The surface covered by the binder, on a MerR family transcriptional regulator from Thomasclavelia ramosa, combined an exposed tyrosine with polar helical residues and several charged side chains. The binder was a 64-residue minibinder with two helices joined by a loop. All structures and outcomes described here were computed, not measured, and may not reflect real binding.

Target sequence: MGYTIREVSEILKIPVSTIRYYENLGLLPVIQRIEGKRVFTNENITDLKRIKKLKDMGMTLKDIKNFNQLYSKGKLSFEQKIMILDQQHTVIIEQIEELQHTLEIIETERLKYSNIINKNHTAIICS

Starting binder sequence: SILDAIFAVDDEIDELNQILGERYGVEDPQKPETPQAKAIVRIVFALERILDELEDLQDAEKAQ

The predicted pose of the binder on its target:
């Protein structure tokens, strides 16, 4: 069973140009072609999901490519894999803290405007 | 042939994407950062539209 690049793009919500870019940079195993068209397997879709996950965790494409090569050859120990994940966990925790702070600022601003609206509403009713 | 044109356009896209990755370090082709990378990405997107048209022509020819 195979998928066109457009179908994969719709399933994964990854632009077609980005999927082509990842393939052209060697981040994917060999993609089968039938009459010039790329035919993606379920394994290729799993590979793309993994690339997206690693990218979302903050890895560069160069690092993902190196990781894939070492992983497929069994060269990363479990300790090294855990170390990489711990580093990304720390980065994500720091980003969460930054977003929480930004959210507090937004809520404070929203309350200011809500109070102004309520004050004006009360003034209209009383006048 | 249509197939030959498909392979030629696809090879050009591959070449330009390798330049974007190796020379310009583009992490996301939707967001190139330098004027040079933006210019190359515009060419890649134009070639991708041509590739889509060629693939549609191939599909229409096979349906006949």
């Amino acid at each position: 069973m195979g998928y066109t690049i457009r179908e994969v793009s719709e399933i994964l919500k990854i632009p077609v140009s980005t999927i082509r870019y990842y393939e052209n940079l060697g981040l994917l195993p060999v993609i089968q072609r039938i009459e010039g068209k790329r035919v993606f397997t379920n394994e290729n879709i799993t590979d793309l999901k993994r690339i997206k996950k690693l990218k979302d965790m903050g890895m560069t494409l160069k690092d993902i490519k190196n990781f894939n090569q070492l992983y497929s050859k069994g060269k990363l120990s479990f300790e090294q894999k855990i170390m990489i994940l711990d580093q990304q966990h720390t980065v994500i925790i720091e980003q969460i803290e930054e977003l929480q702070h930004t959210l507090e600022i937004i809520e404070t601003e929203r309350l200011k405007y809500s109070n102004i609206i309520n004050k004006n509403h009360t003034a209209i009713i009383c006048s | 042939s249509i197939l030959d044109a498909i392979f030629a356009v696809d090879d050009e896209i591959d070449e330009l994407n390798q330049i974007l990755g190796e020379r310009y370090g583009v992490e996301d082709p939707q967001k190139p950062e330098t004027p040079q990378a933006k210019a190359i990405v515009r060419i890649v997107f134009a070639l991708e539209r041509i590739l889509d048209e060629l693939e549609d022509l191939q599909d229409a020819e096979k349906a006949q």

In the starting complex, the binder's first helix and loop gathered around target Y21, and binder E27 reached target K55, T60 and L61. The second helix crossed target S17, R20 and R6, while both ends of the binder met the target loop running from R33 to R38. Each mutant was compared with the template, the best design up to that point.

In silico, I6→L + N17→L + E27→V + F45→Y sharply lowered affinity for the target. Binder N17, in the first helix, had lain against target Y21 and hydrogen-bonded to N24, while loop residue E27 had paired with target K55 and the backbone of L61. Leucine and valine side chains cannot make such bonds. Binder I6 had grazed target G36, and F45 had rested on S17. The mutant could not be placed reliably, and no single replacement could be blamed.

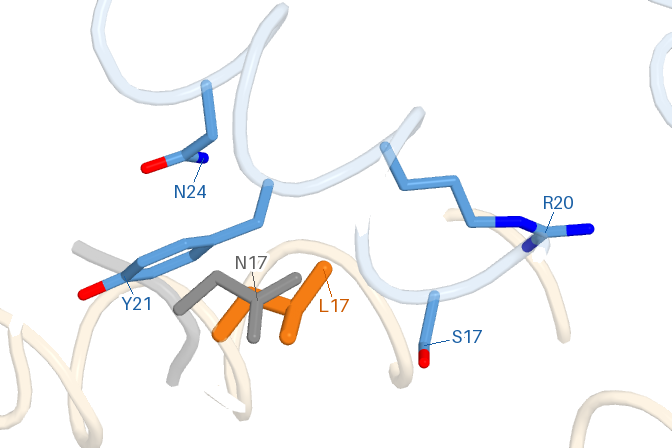
N17→L beside target S17, R20, Y21 and N24, with the old side chain gray, the new one orange and target residues blue. Here and below, any dashes link polar atoms that lie close in one sampled model; the text counts only contacts that most of the models share.

With E27→D + D28→A, the binder was predicted to bind much less tightly, and its position became uncertain. Aspartate kept the charge of binder E27 but was a methylene shorter, perhaps too short to reach both target K55 and the L61 backbone. Binder D28 had only brushed target T18, although its loss could also have disturbed the loop.

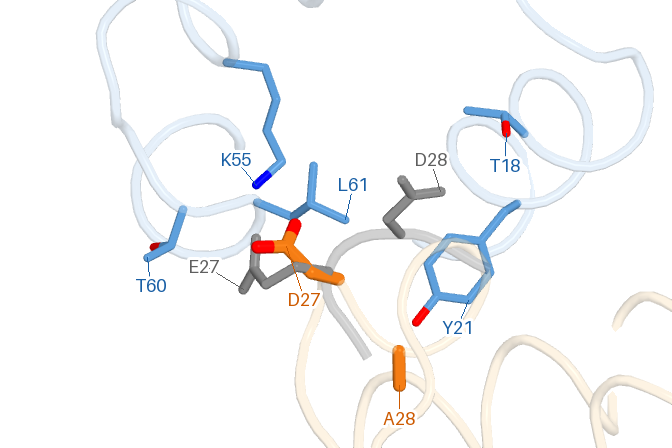
E27→D + D28→A, overlaid on the template's pose, with target T18, Y21, K55, T60 and L61.

In this model, E27→L + D56→W left the binder far worse at binding, with no dependable arrangement of the complex. Binder D56, in the second helix, had made no lasting contact, so suspicion fell mainly on position 27. Leucine might still lie against target T60 and L61, but it offered no oxygen to the backbone NH. The bulky tryptophan may have added to the harm.

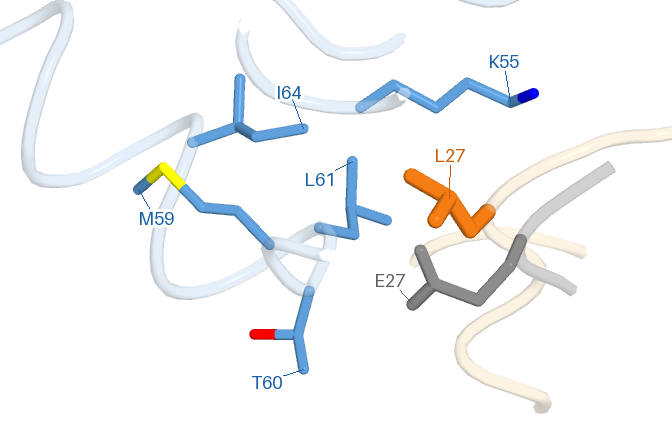
E27→L near target K55, M59, T60, L61 and I64.

The binder bearing D14→Q + G21→A + R49→E + D52→E underperformed the template in the prediction. In the first helix, Q14 still touched target N24 but lacked the aspartate's hydrogen bond. Binder A21 kept the backbone bond to target Y21 and added contact with L25. In the second helix, E52 preserved the salt bridge to target R6, and position 49 remained out of contact. These modest changes did not clearly explain the decline.

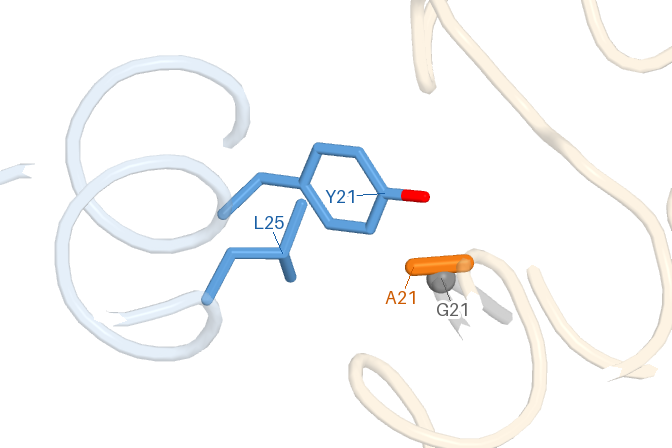
G21→A beside target Y21 and L25.

D14→G + P29→I appeared beneficial to modelled binding, and this mutant became the template. Binder G14 gave up the hydrogen bond to target N24, but Q18, a helical turn away, now bonded to that residue's backbone. In the loop, I29 lay against target S17 and Y21, where proline had met T18 and Y21, and binder Q30 gained a hydrogen bond to T18. Removing a side chain and a rigid proline may have let the neighbors settle more favorably.

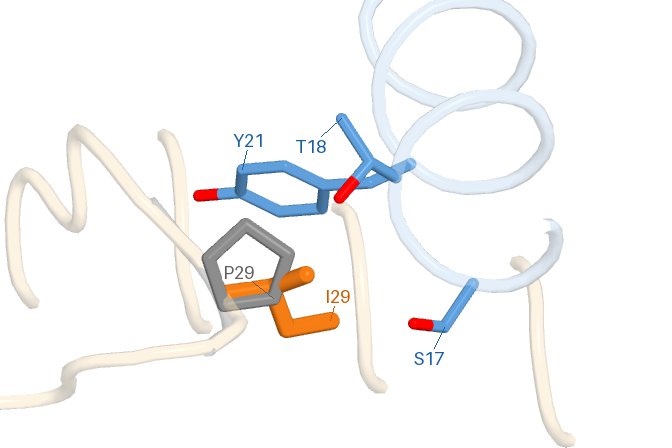
P29→I with target S17, T18 and Y21.

Following L3→K + Q18→R, the predicted complex was about equally stable, and the template was retained. Near the binder's amino terminus, K3 lay against target E35 as leucine had, without forming a salt bridge despite the opposite charges. Binder R18 lost the bond to the target N24 backbone and only skimmed N24 and L25, suggesting that this bond was dispensable.

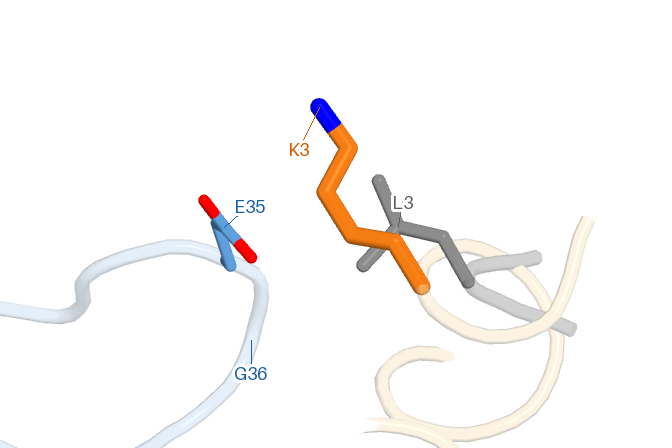
L3→K next to target E35 and G36.

In silico, D10→E + N17→D + F45→R + D52→E greatly reduced affinity, and no credible binding position emerged. Binder D10 had bridged target R33 and R38, and D52 had paired with R6, so lengthening them could have upset the spacing. Aspartate at binder position 17 removed a hydrogen-bond donor beside target N24. Arginine at 45 replaced the ring on target S17 with a positive charge, possibly unwelcome near R20. These effects could not be separated.

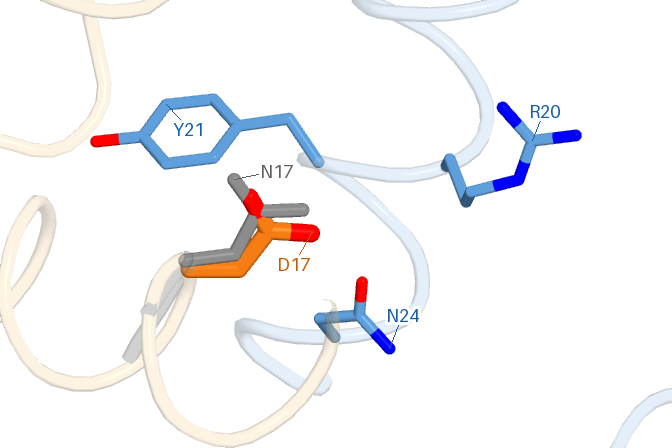
N17→D, overlaid on the template's pose, with target R20, Y21 and N24.

With Q30→K + E48→Q, the binder was expected to bind less tightly. Binder K30 stayed against target P15 but lost the hydrogen bonds to S17 and T18. In the second helix, Q48 still touched target S17 and R20, but its salt bridge to R20 became an ordinary hydrogen bond. Both replacements made the binder more positive against an arginine-rich surface, a plausible reason for the decline.

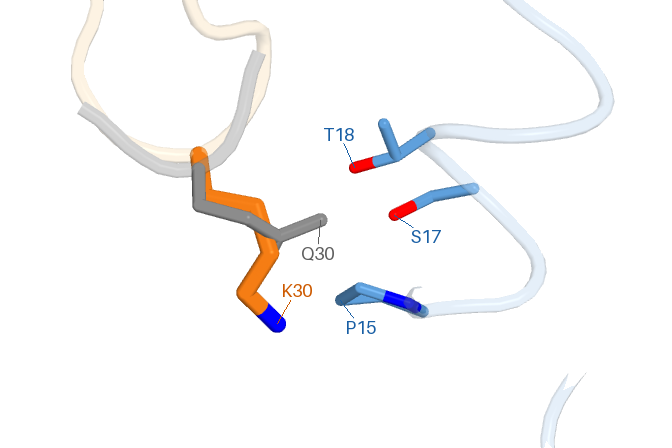
Q30→K with target P15, S17 and T18.

In this model, V26→I + E27→Q left the binder no better or worse at binding, and neither replacement was kept. Binder I26 preserved both the packing and the backbone hydrogen bond with target Y21. Binder Q27 lost the salt bridge to target K55 yet still lay on T60 and bonded to the L61 backbone. Given the earlier results with valine, aspartate and leucine, reach and hydrogen bonding seemed to matter more here than charge.

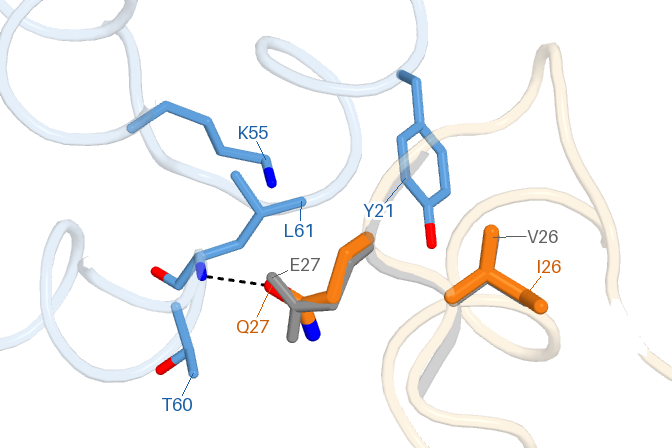
V26→I + E27→Q with target Y21, K55, T60 and L61.

The binder bearing E12→A + E48→D was predicted to outperform the template and took its place. Position 12, in the first helix, had no persistent contact before or after. The shorter D48 gave up packing on target S17 and R20 but kept the salt bridge to R20. Binder D52 switched from target R6 to R20, D56 took up R6, and I29 left S17. This fuller pairing of acids with arginines probably helped, although a contribution from A12 could not be excluded.

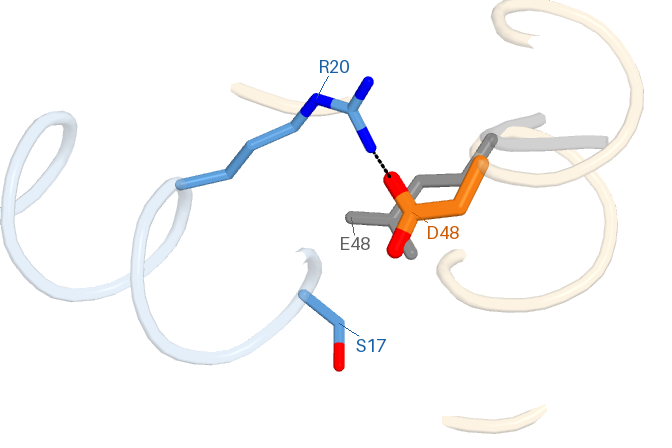
E48→D beside target S17 and R20.

Q18→M + E55→M appeared severely detrimental to computed binding. Binder M18 lost the bond to the target N24 backbone, and M55, in the second helix, only grazed G36 and K37, whereas glutamate had lain against K37. Elsewhere, binder L20 and G21 lost their hold on target Y21, and I29 left T18. Since R18 had shed the same bond without apparent cost, the loosening around Y21 was a likelier explanation, though which methionine caused it was unclear.

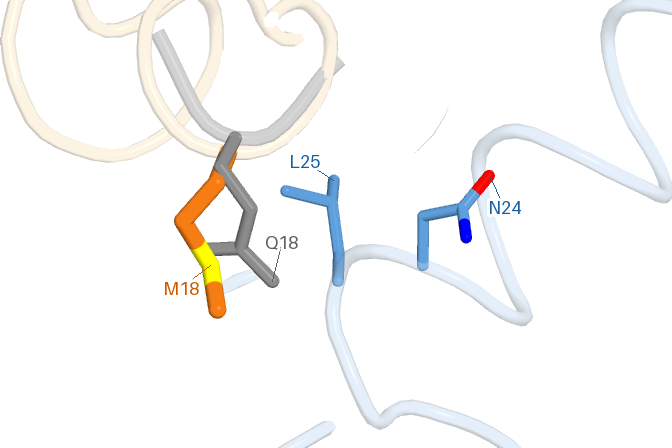
Q18→M near target N24 and L25.

Following L51→V + K62→R, the modelled complex was less stable. In the second helix, L51 had lightly touched target R20 and R38, whereas the smaller valine reached only R20. Binder R62 kept the salt bridge to target E35 and added packing, but Q58 lost its hydrogen bond to the E35 backbone, and D52 regained R6. The helix may have shifted unfavorably, although the contacts gave no clear cause.

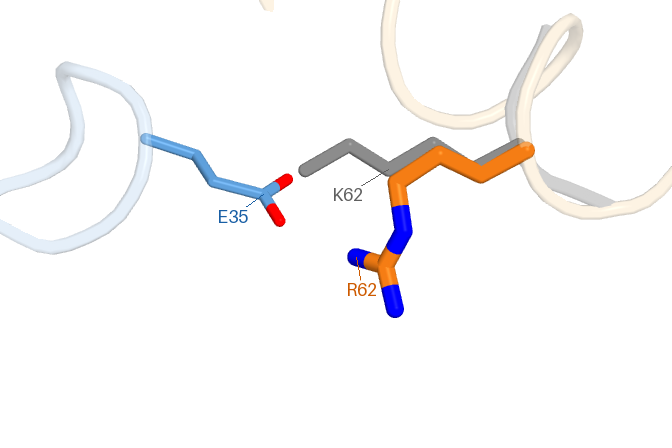
K62→R beside target E35.

In silico, L20→V + F45→H + E55→H + K62→R caused a large fall in affinity and left the binder without a well-defined position. Valine shortened the side chain that had rested on target Y21. The histidines put a more polar ring at the contact with target S17 and removed the acid beside K37. Binder R62, the partner for target E35, had already featured in a weaker mutant. Several small losses may have accumulated.

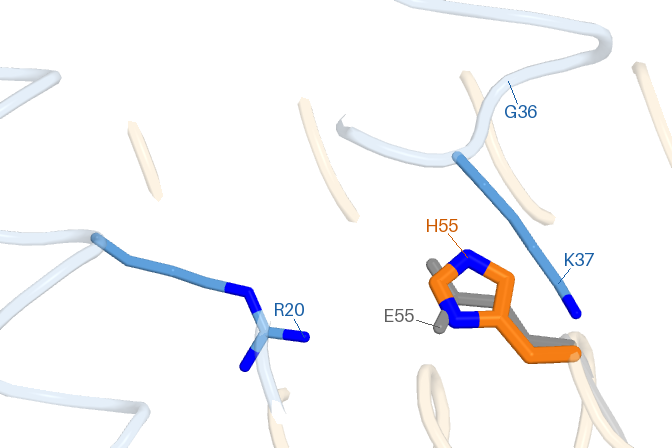
E55→H, overlaid on the template's pose, with target R20, G36 and K37.

With G21→D + E27→L + D48→L + E55→G, predicted binding was far weaker, and the complex could not be modelled with confidence. Aspartate introduced a charge where binder G21 had closely approached target Y21. The leucines removed the polar groups that had engaged target K55, the L61 backbone and R20. Glycine left no side chain to meet target K37 and may also have loosened the second helix.

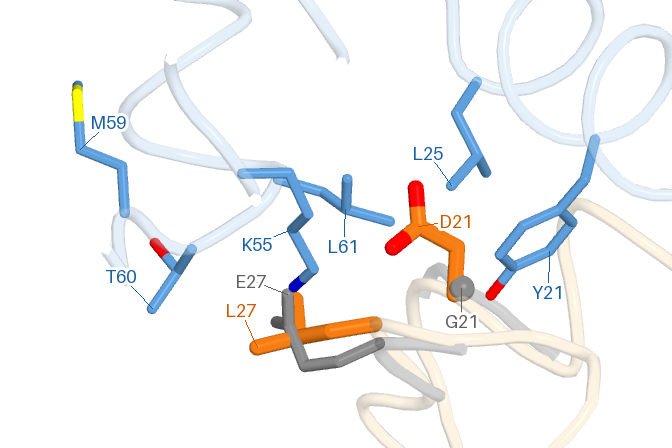
G21→D + E27→L, overlaid on the template's pose, with target Y21, L25, K55, M59, T60 and L61.

In this model, Q18→R + E22→D + Q30→F + E55→Q left the binder better at binding, and the mutant became the template. Binder F30 lay against target P15 without the glutamine's bonds to S17 and T18; aromatic rings often pair well with proline. Binder Q55 stayed on target K37 and, having an amide donor, added a hydrogen bond to the G36 backbone. Binder D48 gained a bond to target S17, while I29 left T18. With R18 again only skimming target N24 and L25, and D22 out of contact, F30 and Q55 were the likelier contributors, though neither was tested alone.

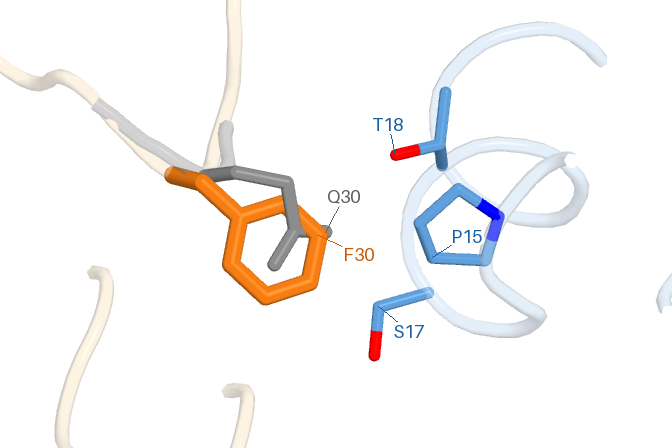
Q30→F with target P15, S17 and T18.

The binder bearing G14→S + N17→I fell far below the template in predicted binding. Binder S14 formed a hydrogen bond to target N24, and I17 touched R20, Y21, N24 and L25. However, the asparagine's bond to N24 disappeared, as did the backbone bond from binder G21 to target Y21. The branched isoleucine may have nudged the helix away from the tyrosine, at a cost the added packing did not repay.

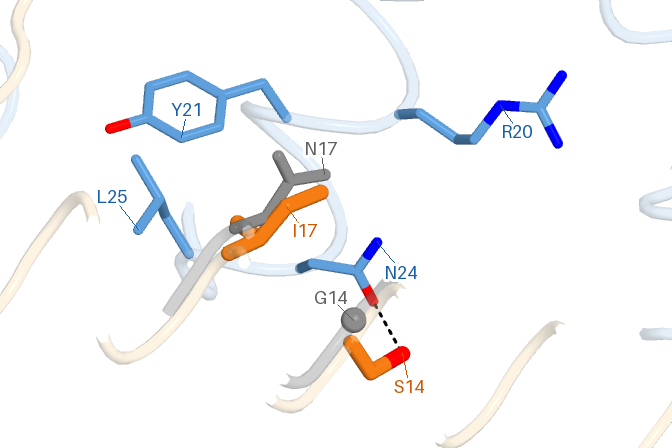
G14→S + N17→I with target R20, Y21, N24 and L25.

The best design overall carried E12→A + D14→G + Q18→R + E22→D + P29→I + Q30→F + E48→D + E55→Q. It was predicted to bind far better than the starting binder, through a confidently modelled interface.

Final binder sequence: SILDAIFAVDDAIGELNRILGDRYGVEDIFKPETPQAKAIVRIVFALDRILDELQDLQDAEKAQ

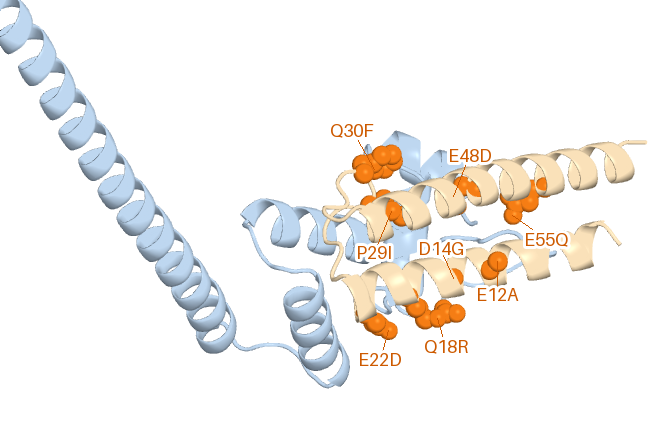
The whole final complex, with the target pale blue, the binder pale orange and side chains that differ from the start as orange spheres.

Above all, the predictions favored a close fit around target Y21, supplied by binder N17, L20, G21, V26 and I29, with the amide of N17 also engaging N24. Binder position 27 called for a long polar side chain, glutamate or glutamine, able to reach the target L61 backbone. The target's basic residues were best met by aspartates: D10 for R33 and R38, D48 and D52 for R20, D56 for R6, and D59 for K37. Phenylalanines at binder positions 30 and 45 covered target P15 and S17, Q55 offered a donor to the G36 backbone, and K62 paired with E35.

The predictions disfavored mutants that replaced N17, put a short or nonpolar side chain at 27, neutralized the acid at 48, or loosened the hold on target Y21. Because replacements always came in groups, these preferences remained inferences.